Client: My target is the bacterial tRNA threonylcarbamoyladenosine biosynthesis protein TsaE: MEKVFKTESPEETQTLGEKLGKTLKSGDVIALIGDLGAGKTCLTQGIARGVGIARGEVVSSPSYILINEYNGKIPIYHIDLYRLETAAEIADLGLGEYMESDGVCIIEWAERMADGLPDTCIKIHITWEDENTRTFKIQHSIS

The starting design is a 76-residue minibinder: QEEDWENDPEYRELKAFTDAYNAARDRARRRAGLPPAGESPRSREEQRAHLEERRKAIFDKYKPIFGIKGDFQPNR

In silico complex, binder last:
């Protein structure tokens, strides 16, 4: 199942993320796939807002520390795999416990997980179309 | 604000997608003998403490590898 969305500004990307986040429930896993600068963190900011992130929490890329937790209506785990290069390194993180938690799990650079990424996640492919335009392919492959 | 989005075509499309996704995920988990997604045998407080301990272990492992400066910061 696949749906395609298009945005023409960072504000629209955050609003798209917020609408999606409003629909999410405990245990949902979002895998973000796209090139550097495509809008993964911008979309994540919107998603976190829609899930119900607490006032005063600041959503930023967890690049160096790999995993951030934000408080809100339910926990939000924000993971960025940019710095990890091998499946062995990623397996060492034990991400399954985060993906099986009572929170929402958002994974940037999820393609680095390869076959470690469960088929039961929502995948979002983000394409840079031009300076102001992004395309978001939102899909799942659960049969 | 929420009422405005109930009639928003983009929101309705996203909600239909996530409702179908959650239904499919729940069916798959039932076939595998797993509890519903988002359920935990730990209380929220216990689960948060457990996952924080794991985040600290990950931080400690990768601090020297990435050259990270500063101490682990548990999120609130």
């Amino acid at each position: 199942m696949e749906k395609v969305f298009k945005t023409e500004s960072p504000e629209e990307t955050q609003t798209l993320g917020e609408k999606l986040g409003k629909t999410l429930k405990s245990g949902d896993v979002i895998a973000l796939i796209g090139d550097l600068g495509a809008g993964k963190t911008c979309l994540t900011q919107g998603i976190a807002r829609g899930v119900g992130i607490a006032r005063g929490e600041v959503v930023s890329s967890p690049s160096y520390i790999l995993i951030n937790e934000y408080n809100g209506k339910i926990p939000i785990y924000h993971i960025d795999l940019y710095r990890l290069e091998t499946a062995a390194e990623i397996a060492d993180l034990g991400l399954g416990e985060y993906m099986e938690s009572d929170g929402v799990c958002i994974i940037e650079w999820a393609e680095r997980m390869a076959d470690g990424l469960p088929d039961t996640c929502i995948k979002i492919h983000i394409t840079w179309e031009d300076e102001n335009t992004r395309t978001f392919k939102i899909q799942h492959s659960i049969s | 604000q929420e009422e405005d989005w109930e009639n928003d075509p983009e929101y309705r499309e996203l909600k239909a997608f996530t409702d179908a996704y959650n239904a499919a995920r729940d069916r798959a988990r039932r076939r595998a003998g797993l509890p519903p997604a988002g359920e935990s045998p730990r209380s929220r407080e216990e689960q948060r403490a457990h996952l924080e301990e794991r985040r600290k272990a990950i931080f400690d492992k990768y601090k020297p590898i990435f050259g990270i400066k500063g101490d682990f910061q548990p999120n609130r």

What does the site look like?

Consultant: All structures and binding effects here are computed by a model, not measured. The binder uses two helices. Helix 1 sets Leu14, Phe17 and Tyr21 against a largely nonpolar surface that includes target Phe5, Leu20, Ile122 and His140. Helix 2 brings Leu51, Ile58 and Tyr62 to another, around target Tyr98, Leu93 and Leu66. Salt bridges border both. Each step edits the parent, meaning the best design so far.

Client: What does Arg31Leu+Arg76Ser do?

Consultant: It is expected to leave affinity about the same, so the parent stays. Binder Arg31, in helix 1, only grazes target Ser143, and leucine finds no lasting partner. At the binder's C-terminus, position 76 trades a glancing contact with target Glu57 for one with Asn71.

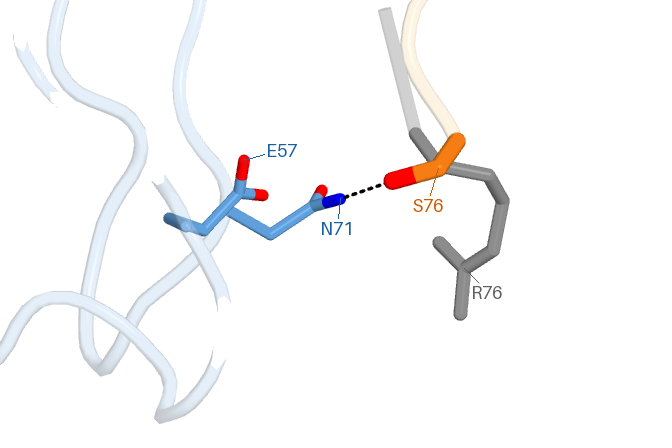
Arg76Ser near target Glu57 and Asn71, with the old side chain gray, the new one orange and target residues blue. Each close-up shows one of several predicted models, with close polar atoms joined by dashes; some don't hold up in repeat predictions, and the text doesn't count them.

Client: And Leu14Ile+Thr18Val, in helix 1?

Consultant: Predicted affinity hardly moves, and neither edit is kept. Binder Ile14 meets target Phe5, Lys19 and Leu20 as leucine does. Binder Val18 still rests against target Thr23 but lacks the hydroxyl to hydrogen-bond with it, suggesting that this bond is dispensable.

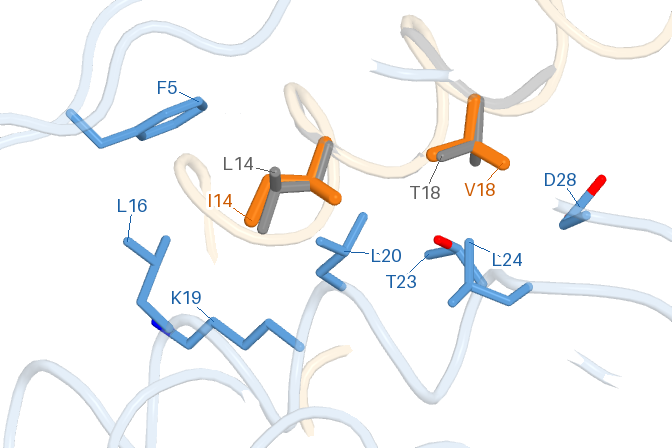
Leu14Ile+Thr18Val with target Phe5, Lys19, Leu20 and Thr23.

Client: How about Tyr21His+Ala37Tyr?

Consultant: No real change in affinity is expected, so the parent stands. Binder His21 preserves tyrosine's hydrogen bond to the target Thr120 backbone, though its smaller ring loses Cys121 and Ile142. Tyr37, in the loop between the binder's helices, adds contact with target Ser26, Gly27 and Glu100. Gains and losses may cancel.

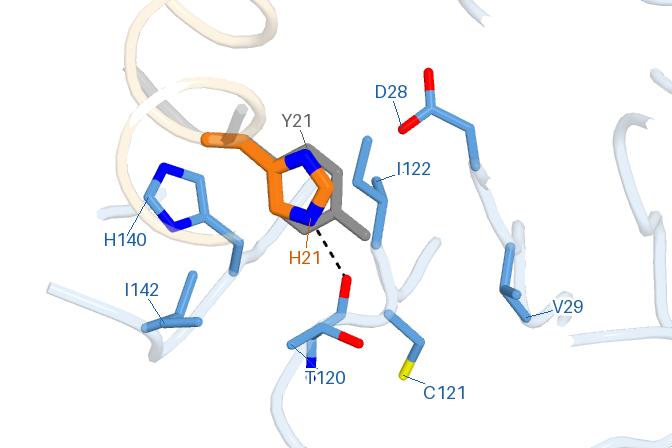
Tyr21His among target Thr120, Cys121, Ile122, His140 and Ile142.

Client: What comes of Glu2Ala+Arg25His?

Consultant: Affinity is predicted to hold steady, and the pair is set aside. In helix 1, binder Arg25 forms a salt bridge with target Asp28 and a hydrogen bond to the Gly27 backbone. Histidine gives up both and leans on target Thr120 and Ile142. Near the binder's N-terminus, Ala2 loses only a faint contact with target Lys22.

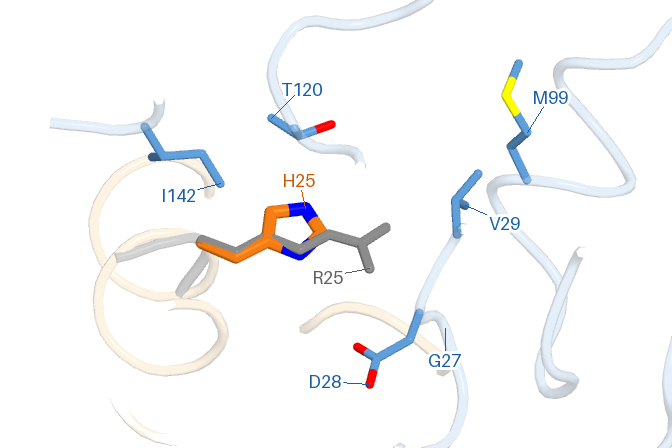
Arg25His beside target Gly27, Asp28, Thr120 and Ile142.

Client: And Ala16Leu+Phe17Trp, in helix 1?

Consultant: Expected affinity matches the parent's, so neither carries forward. Binder position 16 has no stable target contact either way. Binder Trp17 covers the same residues as phenylalanine, including target Met1, Ile122 and His140, so the larger ring seems to fit without finding new partners.

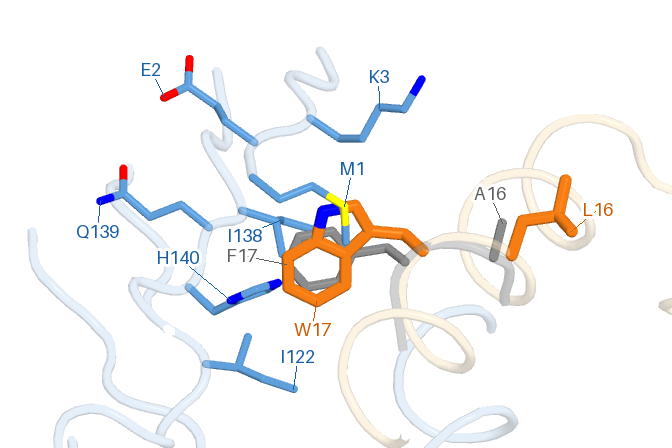
Ala16Leu+Phe17Trp with target Met1, Lys3, Ile122, Ile138 and His140.

Client: What about the loop edits Glu2Gln+Glu39His?

Consultant: They are expected to neither enhance nor reduce affinity, and are not kept. Binder Gln2 loses the light touch on target Lys22, while binder His39, like the glutamate it replaces, only skims target Glu100.

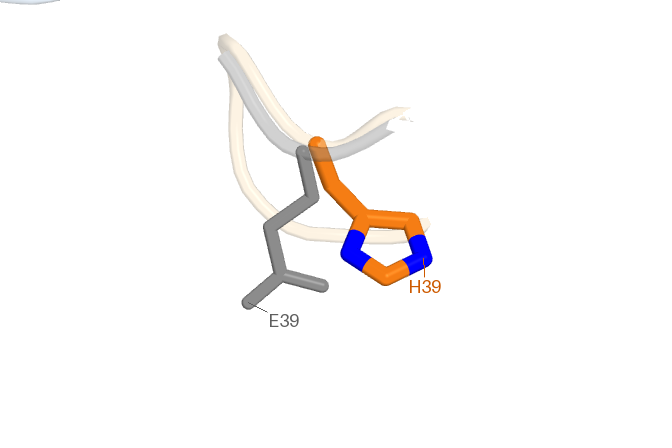
Glu39His, with no target residue near enough to be drawn.

Client: How does Lys15Leu+Arg76Asp fare?

Consultant: Modelled affinity is essentially unchanged, as is the choice of parent. Leu15, in helix 1, lies against target Thr23 as lysine does, so that contact apparently needs no charge. Binder Asp76 loses its slight contact with target Glu57. Neighboring binder Asn75 gains a hydrogen bond to target Glu69, without evident net benefit.

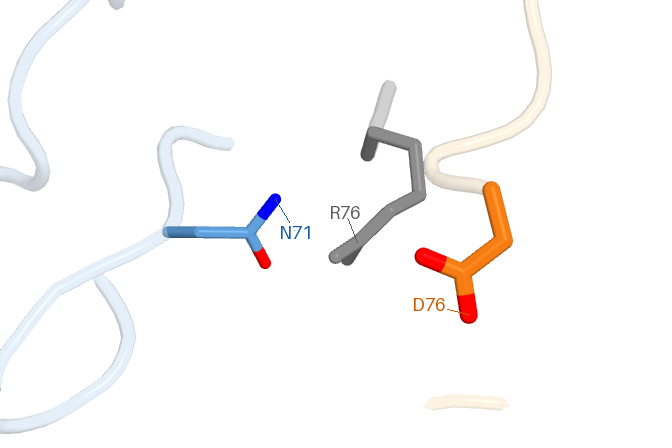
Arg76Asp near target Asn71.

Client: And Leu14Ser+Tyr62His, one in each helix?

Consultant: This is expected to reduce affinity greatly, and is dropped. Small, polar Ser14 abandons leucine's contacts with target Phe5, Lys19 and Leu20, and merely brushes Lys3. Binder His62 keeps target Leu66 but loses Leu84. Poorer coverage of nonpolar surface is the likely cause, although the share of each edit is unknown.

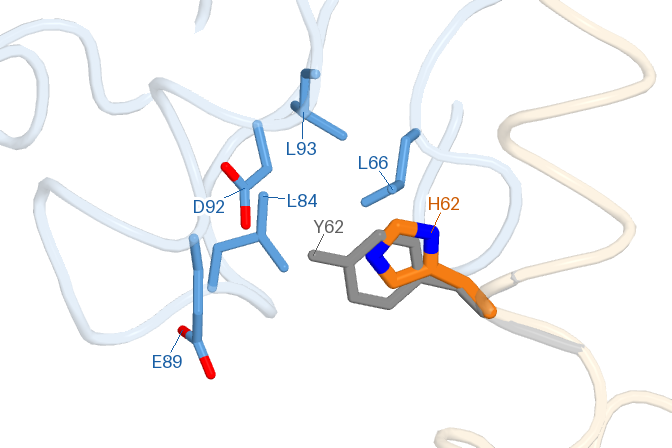
Tyr62His among target Leu66, Leu84, Glu89, Asp92 and Leu93.

Client: What happens with Glu2Ala+Lys15Arg?

Consultant: The prediction is for similar affinity, so the parent remains. Binder Arg15 keeps its contact with target Thr23 and adds hydrogen bonds to the backbone of Lys22 and Thr23, while binder Ala2 again has no partner. Such bonds compete with water, which may explain the small return.

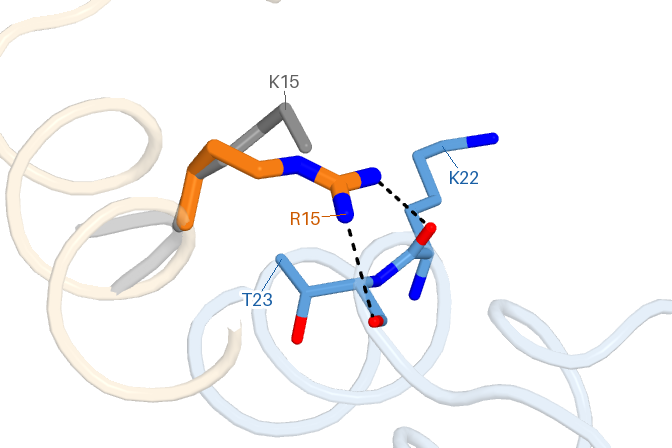
Lys15Arg beside target Lys22 and Thr23.

Client: And Glu39Gln+Arg44Leu, in the connecting loop and helix 2?

Consultant: This step is expected to enhance affinity, and becomes the parent. Binder Leu44 gives up arginine's salt bridge with target Asp102 and its hydrogen bond to the Lys73 backbone, but sits against Pro75 and Asp102. Position 39 previously only skimmed target Glu100. Now the backbones of binder Gln39 and Ser40 hydrogen-bond to target Asp102, and binder Gln47 gains a bond to it too. Removing a negative charge may let the loop settle onto this acidic patch, but neutral histidine at 39 brought no gain in its own pairing, so charge alone is an incomplete explanation. Elsewhere, binder Arg55 loses its salt bridge with target Glu69.

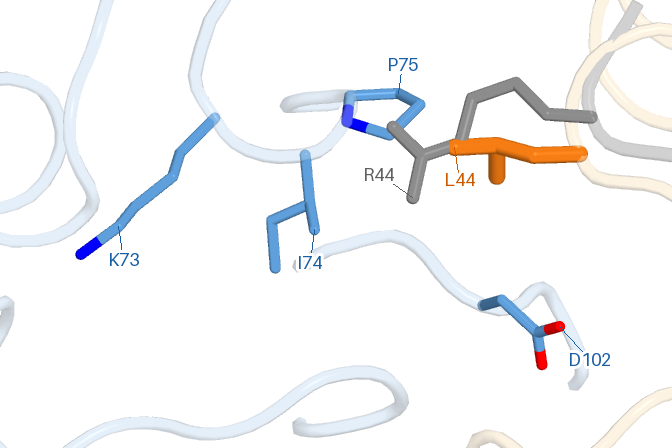
Arg44Leu with target Lys73, Ile74, Pro75 and Asp102.

Client: On that parent, what does Thr18Val+Phe59Tyr do?

Consultant: Little shift in affinity is expected, and it is not adopted. Binder Val18 again loses the hydrogen bond to target Thr23, this time also reaching Leu24. In helix 2, Tyr59 meets target Ile65 just as phenylalanine does. The bridge from binder Arg55 to target Glu69 returns, with no apparent advantage.

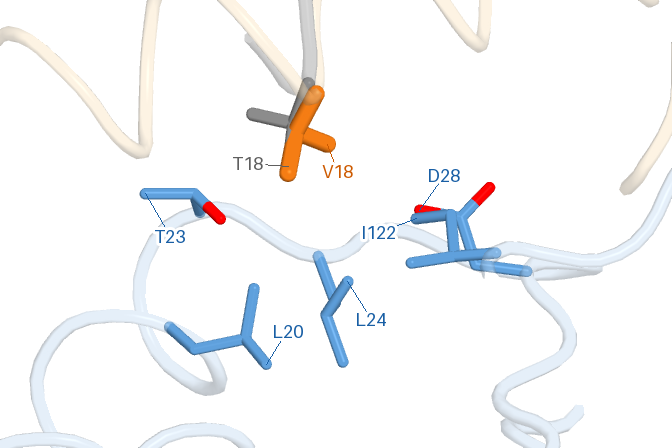
Thr18Val near target Leu20, Thr23 and Leu24.

Client: How about Trp5Tyr+Asn22Gln?

Consultant: Enhanced affinity is expected, so both edits join the parent. In the binder's N-terminal loop, Tyr5 retains tryptophan's contacts with target Glu18, Lys19 and Lys22 and adds a hydrogen bond to Glu18. In helix 1, Asn22 scarcely reaches target Lys25 and Asp28. Glutamine, a methylene longer, rests against both and hydrogen-bonds to Asp28 and the Thr23 backbone. Added reach and the new hydroxyl are both plausible contributors, but neither is isolated.

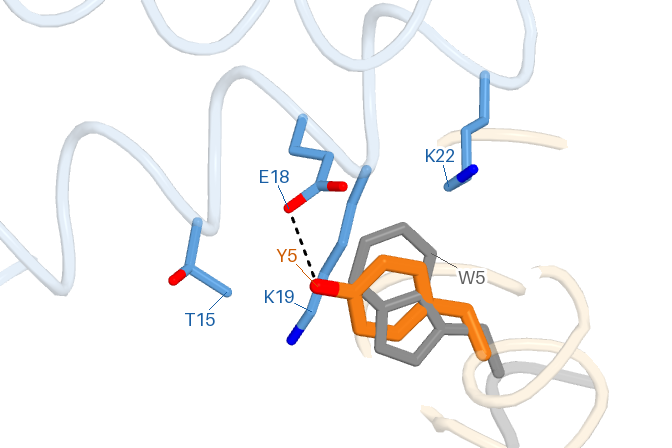
Trp5Tyr beside target Thr15, Glu18, Lys19 and Lys22.

Client: What follows from Tyr21Thr+Ala37Val?

Consultant: A large reduction in affinity is expected, and the parent stays. Binder Thr21 loses the hydrogen bond to the target Thr120 backbone, along with contact to Cys121 and Ile142. Histidine kept that bond and was tolerated, which suggests that a ring able to reach it matters. However, binder Val37 also shifts from target Gly27 to Ser26, and binder Gln39 loses its bond to target Asp102, so the loop may share responsibility.

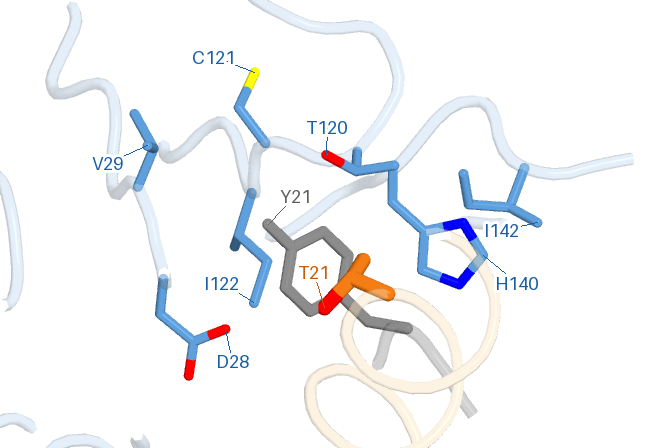
Tyr21Thr among target Thr120, Cys121, Ile122, His140 and Ile142.

Client: And Arg42His+Leu51Val?

Consultant: The pair is expected to reduce affinity sharply, so it is discarded. Binder Val51 still touches target Tyr77 and Tyr98, but loses Glu97 and the backbone hydrogen bond to Tyr98. Valine is shorter than leucine and less suited to helices, so it may unsettle helix 2. In the binder's loop, His42 loses only a marginal contact with target Asp102, though it cannot be ruled out as a cause.

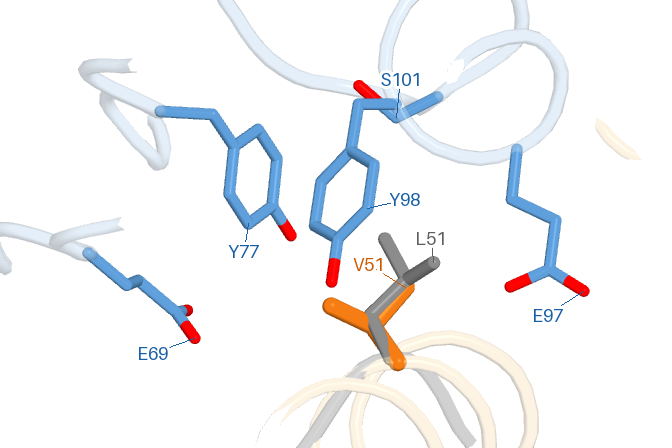
Leu51Val with target Tyr77, Glu97 and Tyr98.

Client: What about Glu2Asp+Gly38Tyr?

Consultant: Predicted affinity falls far below the parent's, and neither edit is kept. Binder Asp2 picks up just a slight contact with target Lys22. Binder Gly38 lies lightly by target Ser26, Gly27 and Asp102, whereas tyrosine presses against Glu100, Ser101 and Asp102. Meanwhile binder Ala37 leaves target Gly27, and binder Gln39 loses its bond to target Asp102. The loop may need glycine's small size or flexibility.

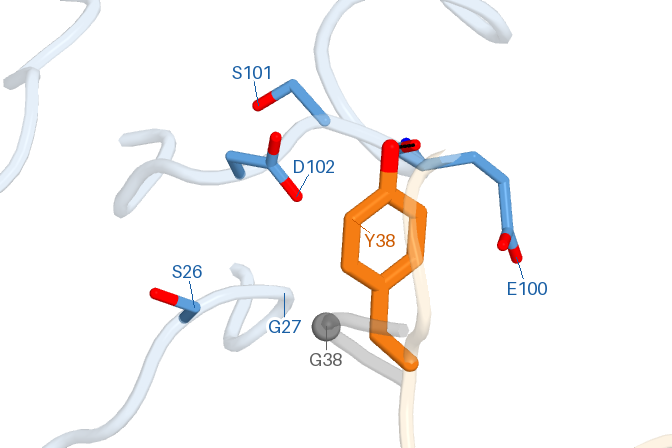
Gly38Tyr near target Ser26, Gly27, Glu100, Ser101 and Asp102.

Client: And Glu13Asp+Arg27Glu, in helix 1?

Consultant: Affinity is expected to stay level, so the parent is retained. The shorter binder Asp13 keeps target Phe5 but loses the salt bridge with Lys3, and binder position 27 has no lasting contact either way. Binder Tyr5 also loses its bond to target Glu18, which cautions against crediting that bond for the earlier gain.

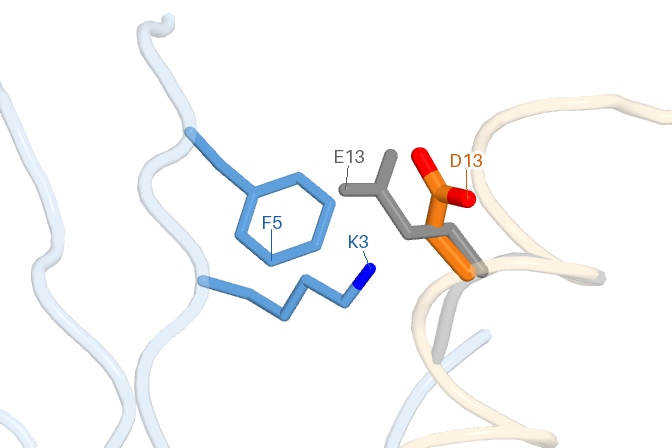
Glu13Asp beside target Lys3 and Phe5.

Client: Which design is best overall?

Consultant: The one carrying Trp5Tyr+Asn22Gln+Glu39Gln+Arg44Leu. It is expected to enhance affinity greatly over the start, and its interface is predicted with confidence. Its sequence is: QEEDYENDPEYRELKAFTDAYQAARDRARRRAGLPPAGQSPRSLEEQRAHLEERRKAIFDKYKPIFGIKGDFQPNR

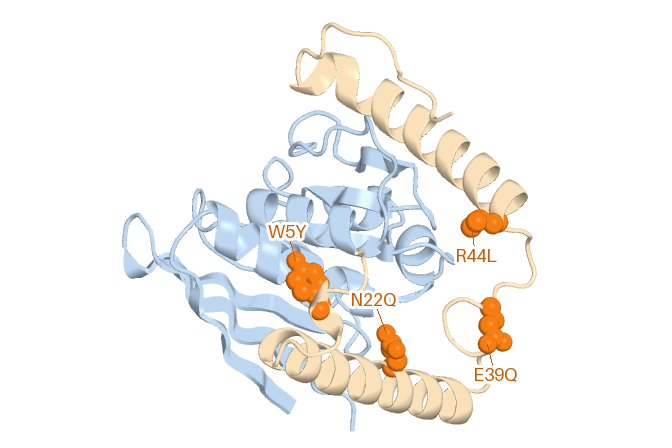
The final complex, with the target pale blue, the binder pale orange and side chains that differ from the start as orange spheres.

Client: So what does this target want from a binder?

Consultant: The predictions favor keeping both nonpolar surfaces covered. On binder helix 1, that means leucine or isoleucine at 14, a large aromatic at 17, and a ring at 21 that hydrogen-bonds to the target Thr120 backbone. On helix 2, they favor retaining Leu51 and Tyr62. Around these, they prefer binder Tyr5 together with Gln22, and Gln39 together with Leu44, with Gly38 retained and the loop backbone bonded to target Asp102.

They disfavor the pairs that put small side chains at binder 14, 21 or 51, or bulk at 38, though each of those edits comes with a partner. Changes at the binder's C-terminus, and extra polar contacts at the rim, generally offer little predicted gain.